The target, citrate lyase holo-[acyl-carrier protein] synthase from Lactococcus lactis, poses a problem of mixed chemistry. Its site combines hydrophobic side chains with arginines, lysines and a few acids, spread over helices, strands and loops. A binder must cover nonpolar surface while accommodating the charges beside it. Nothing here is measured in a lab: every structure and every effect comes from computational prediction.

Target sequence: MDIFEGGQAVSLAEILDNRYWRVQMQNELMTEFPESTVVSVKLNVPGWVKNSLVLKEVFETSWSEITTTALSVKKFADRKTGPEGFLVFDGDLKMIKTIMIDFEEHHPLGRLFDLDVMNLSESGKQLSRTSLGFPLRKCFVCGRAAKECAREGRHSAAEIIDAMNRIVGNAE

Starting minibinder, 64 residues: MKFNKVIAPEDKEAAEKFLWFSDEVDENPDITEEDYEIFLSQAPPSLLEKFKDAFEEIKKAKAQ

Co-folded model of the target and the binder:
Amino acid sequence: MDIFEGGQAVSLAEILDNRYWRVQMQNELMTEFPESTVVSVKLNVPGWVKNSLVLKEVFETSWSEITTTALSVKKFADRKTGPEGFLVFDGDLKMIKTIMIDFEEHHPLGRLFDLDVMNLSESGKQLSRTSLGFPLRKCFVCGRAAKECAREGRHSAAEIIDAMNRIVGNAE
Amino acid sequence: MKFNKVIAPEDKEAAEKFLWFSDEVDENPDITEEDYEIFLSQAPPSLLEKFKDAFEEIKKAKAQ
Repeated sequence: MDIFEGGQAVSLAEILDNRYWRVQMQNELMTEFPESTVVSVKLNVPGWVKNSLVLKEVFETSWSEITTTALSVKKFADRKTGPEGFLVFDGDLKMIKTIMIDFEEHHPLGRLFDLDVMNLSESGKQLSRTSLGFPLRKCFVCGRAAKECAREGRHSAAEIIDAMNRIVGNAE
Repeated sequence: MKFNKVIAPEDKEAAEKFLWFSDEVDENPDITEEDYEIFLSQAPPSLLEKFKDAFEEIKKAKAQ
């Protein structure tokens, strides 16, 4: 299986512009819902191809599982830079982050997701996994922490992509 | 944004590693200045300033 088949490569400029767009959306939602918790939903997909029919299906299948109690839902599944969405919940930061980490850890496709949780009570700061007693996110390829492998450039794009194809294949 | 040009073939691997690290930066609130410095120490001279500029944009966005 090639989960990236049919997708278009994005440029570095497009990725960085999309990060700006994402932050503006997050800030607008936190301003609109100042006493609620915002979840930014995207796929944790390294490499130049950020969306495809399979990646969209991965996103869409899991999306319905995490939107059940949301106060507000905004979905942008067709972006060239990857499917994304934003959720607003009436829970506090710690409660919502714990729920989202549980999804990332235990759902068969959870490792492919990045569920960023934020609100105004933390002054824009994201709450870390370790502060909640969870292990750091592991590298796709090895047992090291993902941030260590990424900052050191330990694995090729091809190795990371192969690991992701196995995650999707195993969940089927 | 200044990254609107084609990546030269000799820089392709470095750009792929930047993409991977920048995705981790987006996703991990525990990224520190040391993590950026470790990554930048490996950057080819042709891309160093572009990577620094991109990281400053990312840091600014995360601080809001």

Each variant is built on and compared with the working design, the best sequence so far, which is initially the starting minibinder.

## Variant 1: D26W

D26W, in binder helix 1, is computed to be strongly unfavorable. Asp26 forms a salt bridge with target Arg19, which a bulky, neutral indole cannot reproduce. The variant has no reliable modelled placement, so lost charge and added bulk both remain possible causes.

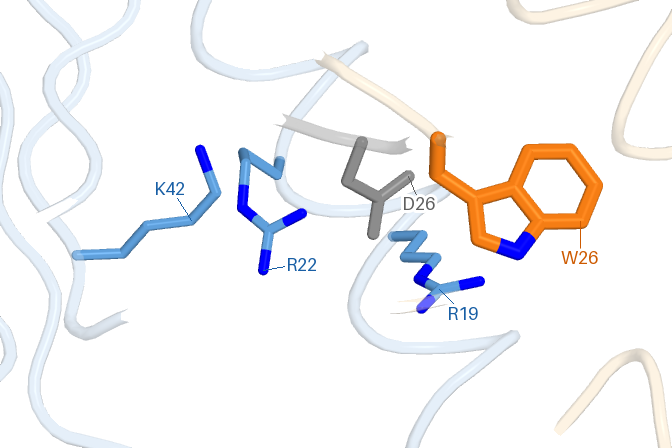
D26W is shown with the old side chain in gray, the new one in orange, and target Arg19, Arg22 and Lys42 in blue. Throughout, dashed lines are the polar contacts of just the one model drawn; some don't hold up in repeat predictions, and the text doesn't count them.

## Variant 2: I31Y

With the loop mutation I31Y, predicted binding is weaker. Tyrosine rests against target Lys147 as isoleucine does, but binder Phe39 loses contact with target Arg151. The larger ring may disturb neighboring packing.

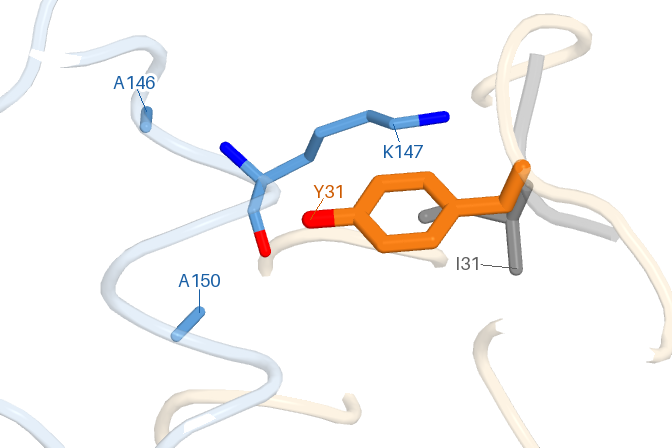
I31Y appears beside target Ala146, Lys147 and Ala150.

## Variant 3: L19K and E24L

Pairing L19K with E24L in helix 1 underperforms badly in silico. In the working design, Leu19 lies against target Ile15 and Trp48, and Glu24 against target Ala146, Lys147 and Ala150. No dependable complex emerges, and this pair alone cannot show which mutation is responsible.

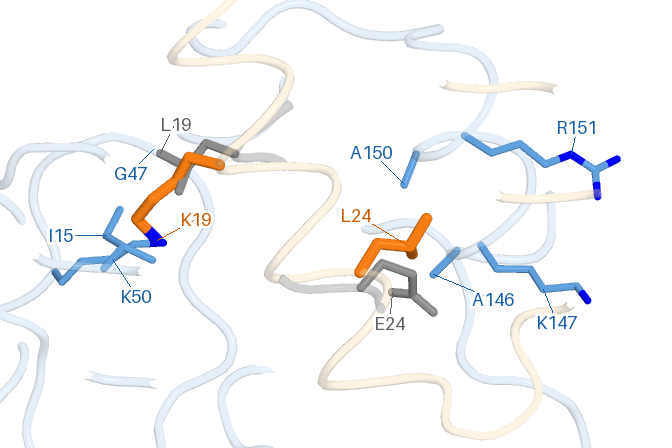
L19K and E24L are overlaid on the earlier pose, near target Ile15, Lys50 and Lys147.

## Variant 4: F21W and E24L

F21W with E24L, both in helix 1, has a large negative predicted effect. Binder Phe21 covers target Ala150 and Arg151, sharing the alanine with binder Glu24. Two changes thus converge on one small patch, but the resulting placement is too uncertain to interpret.

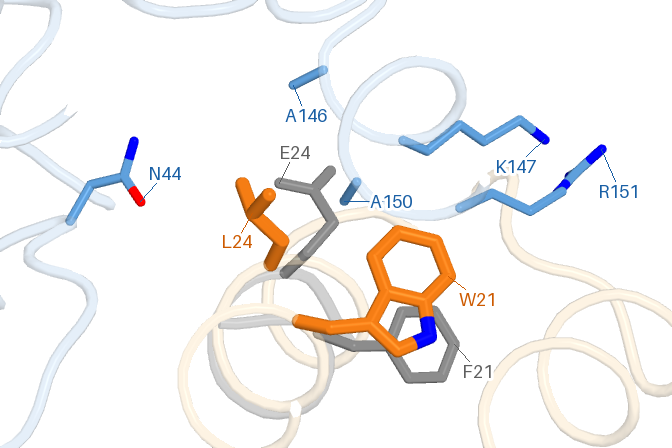
F21W and E24L are drawn with target Lys147, Ala150 and Arg151.

## Variant 5: E24W and Q42Y

Together, E24W in helix 1 and Q42Y in helix 2 are expected to reduce affinity sharply. Binder Gln42 hydrogen-bonds to the backbone of target Arg151 and touches target Glu152. Replacing it and Glu24 with large rings leaves no trustworthy pose, and the two contributions cannot be separated.

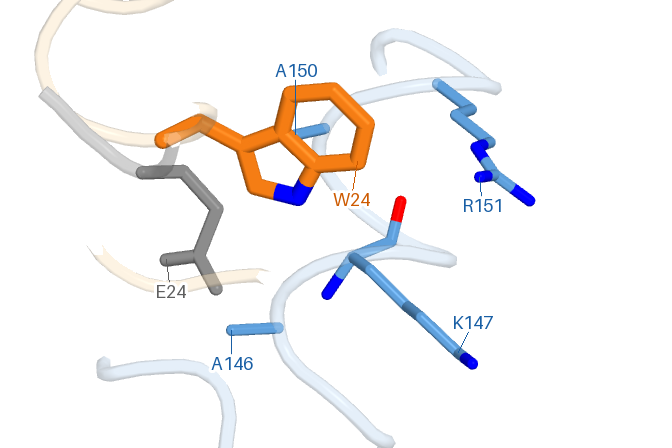
E24W is shown with target Ala146, Lys147, Ala150 and Arg151.

## Variant 6: N4Y

Predicted binding is much weaker with N4Y, in the binder's N-terminal loop. Asn4 only grazes target Ala13, yet the tyrosine variant cannot be placed reliably. The contacts do not explain so large an effect.

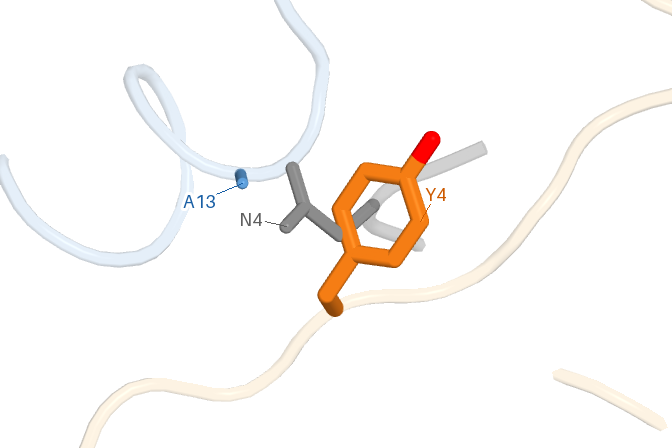
N4Y appears next to target Ala13.

## Variant 7: D35Y

D35Y, in helix 2, is computed to be highly unfavorable. Asp35 makes salt bridges with target Lys147 and Arg151, whereas tyrosine yields no convincing bound arrangement. A carboxylate between these cations probably helps anchor the helix.

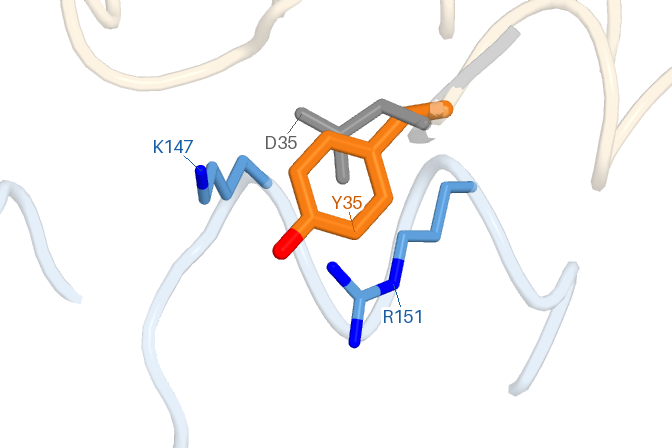
D35Y is laid onto the earlier pose beside target Lys147 and Arg151.

## Variant 8: L19K

On its own, L19K underperforms severely in silico. Leucine's nonpolar contact with target Ile15 and Trp48 gives way to an uncertain pose, plausibly because burying an ammonium group there is costly. This mutation could account for variant 3 without any contribution from E24L.

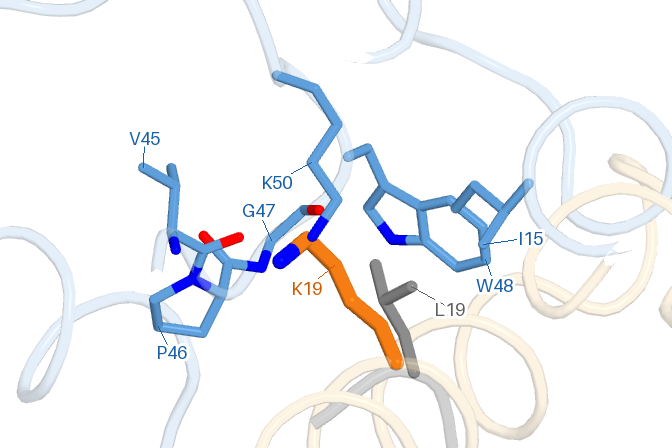
L19K is superimposed on the earlier pose among target Ile15, Trp48 and Lys50.

## Variant 9: D26F

The predicted effect of D26F is strongly negative. Like tryptophan, phenylalanine cannot form aspartate's salt bridge with target Arg19, and the complex is again poorly defined. Neutral rings seem ill suited to this basic patch.

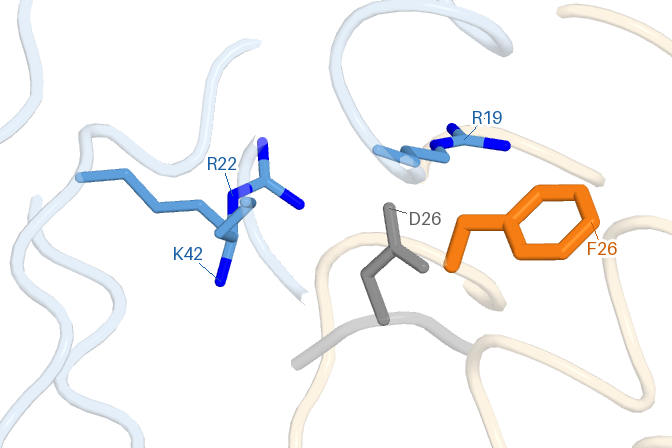
D26F is drawn with target Arg19, Arg22 and Lys42.

## Variant 10: E16W

E16W, in helix 1, outperforms the working design in silico and is carried forward. Glu16 leans only on target Trp48, while the indole reaches target Pro46 and Gly47 in a loop and Ala157, Ile160 and Ile161 in a helix. Covering this nonpolar surface likely explains the gain. Binder Glu13 also acquires a hydrogen bond to the backbone of target Ala157, although binder Ala15 loses its packing with target Trp48.

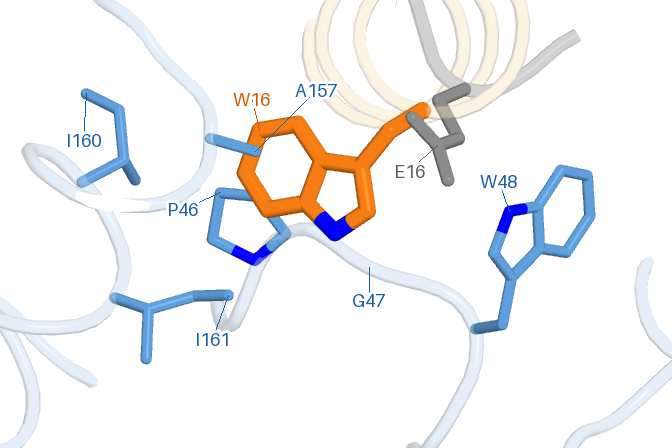
E16W is shown among target Pro46, Gly47, Trp48, Ala157, Ile160 and Ile161.

## Variant 11: E13T

E13T, in helix 1, is expected to reduce affinity greatly. Threonine may be too short to keep glutamate's hydrogen bond to the backbone of target Ala157, though no reliable pose is available to check this.

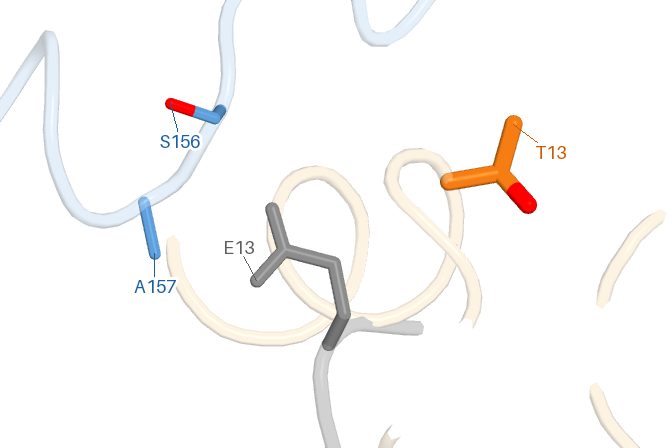
E13T is overlaid on the earlier pose near target Ser156 and Ala157.

## Variant 12: A61I

Predicted binding is stronger with A61I, in helix 3, and the mutation is kept. Alanine touches only target Tyr20, while isoleucine extends to target Leu16 and Arg19 as well, apparently filling space along that helix. Binder Ser22 also gains hydrogen bonding to target Arg19.

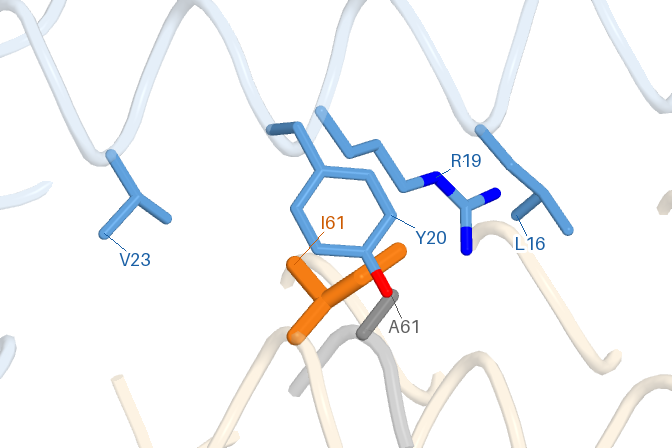
A61I appears with target Leu16, Arg19, Tyr20 and Val23.

## Variant 13: A15Y and K50F

The combination of A15Y in helix 1 and K50F in helix 3 is computed to be favorable, and both join the working design. Binder Ala15 merely brushes target Trp48, whereas tyrosine packs against it and hydrogen-bonds to the backbone of target Leu12. Binder Lys50 has no stable partner, whereas phenylalanine meets that same leucine.

Binder Phe3 also gains a backbone hydrogen bond with target Ala13, while binder Asp26 loses its salt bridge to target Arg19. Either mutation, or both, could supply the benefit.

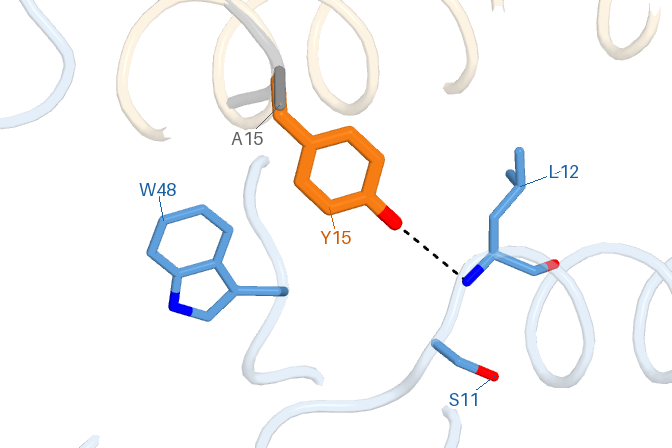
A15Y is drawn beside target Ser11, Leu12 and Trp48.

## Variant 14: K2F and D26L

K2F, in the N-terminal loop, together with D26L has a negative predicted effect. Binder position 2 hardly engages the target with either side chain. Leu26 lies against target Leu16 and Arg19 but gives up aspartate's salt bridge to target Arg22 and the backbone hydrogen bond to target Gln126. Binder Phe3 and Tyr15 lose hydrogen bonds too. This fits a preference for aspartate at 26, without isolating it.

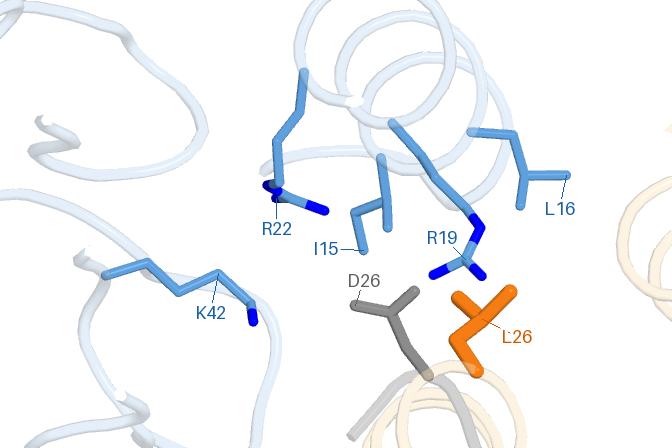
D26L is shown near target Leu16, Arg19 and Arg22.

## Variant 15: E24F

E24F underperforms in silico. The ring retains contact with target Ala146 and Lys147 but not Ala150, and binder Trp20 loses target Gly153 and His155. A rigid aromatic group may unsettle the local fit, even though binder Asp26 regains its salt bridge to target Arg19.

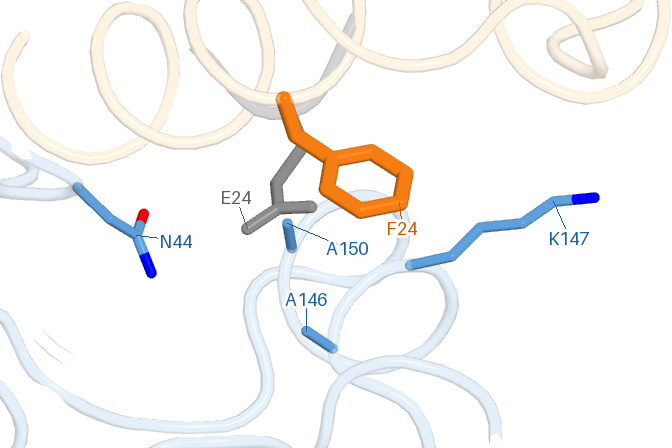
E24F appears with target Asn44, Ala146, Lys147 and Ala150.

## Variant 16: W16F

W16F leaves predicted binding about the same, so Trp16 stays. Phenylalanine touches the same target residues, on the loop around Gly47 and the helix around Ile160. A smaller aromatic ring appears sufficient here.

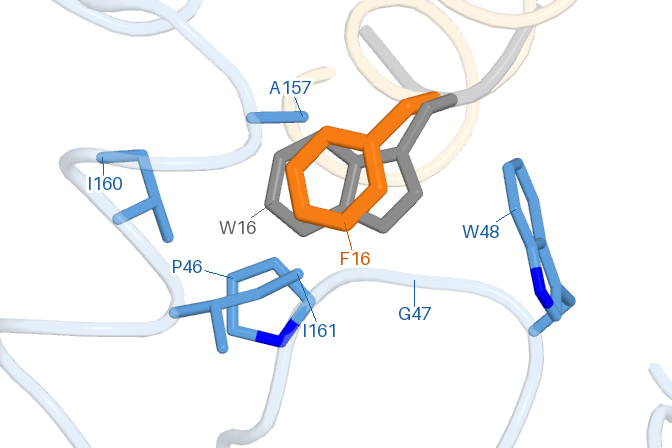
W16F is drawn among target Pro46, Gly47, Trp48, Ala157, Ile160 and Ile161.

## Variant 17: E24R

E24R is computed to be roughly neutral and is not adopted. Arginine preserves glutamate's packing and adds a hydrogen bond to target Asn44 and a salt bridge to target Asp114, but it also approaches the like charge of target Arg137. These effects may cancel. Considered alongside E24F, this suggests that a flexible polar chain matters more than the sign of its charge.

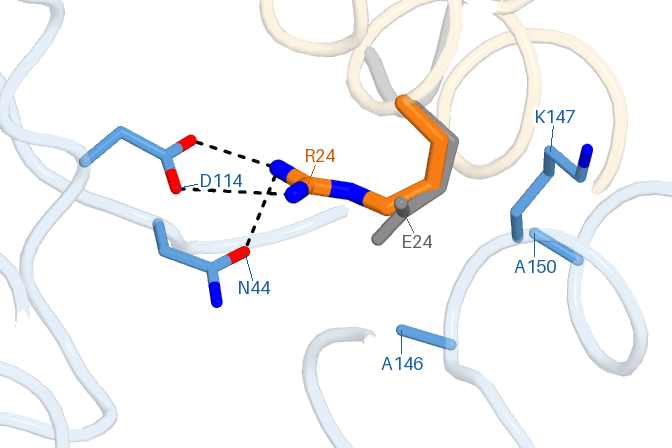
E24R is shown with target Asn44, Asp114, Ala146, Lys147 and Ala150.

## Variant 18: I38D

I38D, in helix 2, has little predicted effect, and Ile38 is retained. Both side chains rest against target Arg151. Aspartate forms no modelled salt bridge, so being near a cation does not ensure an ion pair.

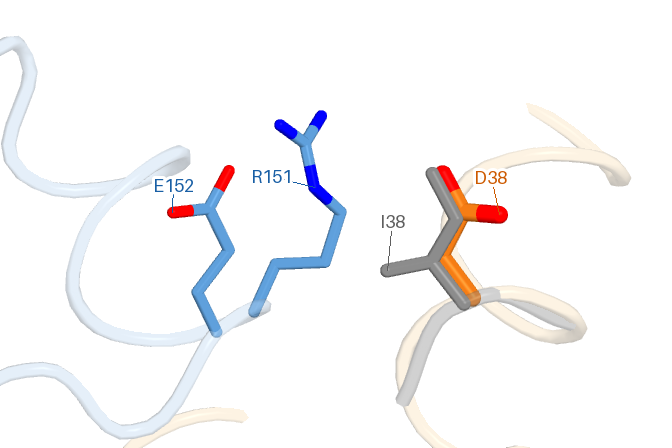
I38D appears beside target Arg151 and Glu152.

## The final design

The best design overall is variant 13, carrying A15Y, E16W, K50F and A61I. Its predicted binding is much stronger than that of the start, and its interface is modelled with confidence.

Final sequence: MKFNKVIAPEDKEAYWKFLWFSDEVDENPDITEEDYEIFLSQAPPSLLEFFKDAFEEIKKIKAQ

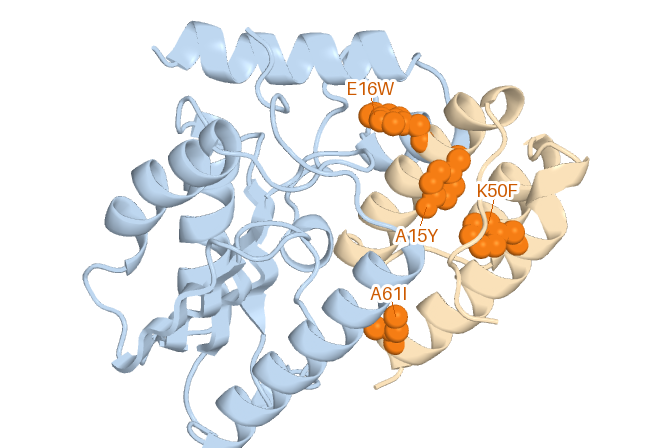
The whole complex shows the target in pale blue, the binder in pale orange, and side chains that differ from the start as orange spheres.

## What this target wants

The predictions favor an interface built around binder helix 1, with an aromatic ring at 16 spanning target Pro46 and Ile160, and a nonpolar leucine at 19 against target Ile15 and Trp48. Binder Trp20 and Phe21 add packing, though neither is tested alone. Isoleucine at binder position 61 extends coverage to target Leu16, and binder Tyr15 and Phe50, supported only as a pair, engage target Leu12.

Among polar binder residues, the predictions favor Asp35 between target Lys147 and Arg151, Asp26 near target Arg19 and Arg22, and Glu13 reaching the backbone of target Ala157. Binder position 24 accepts glutamate or arginine, and 38 accepts isoleucine or aspartate.

On the binder, they argue against lysine at 19, threonine at 13, tyrosine at 4 or 31, and aromatic replacements for the acids at 24, 26 and 35. Added bulk appears most useful where it meets nonpolar target surface and leaves acids facing the basic patches.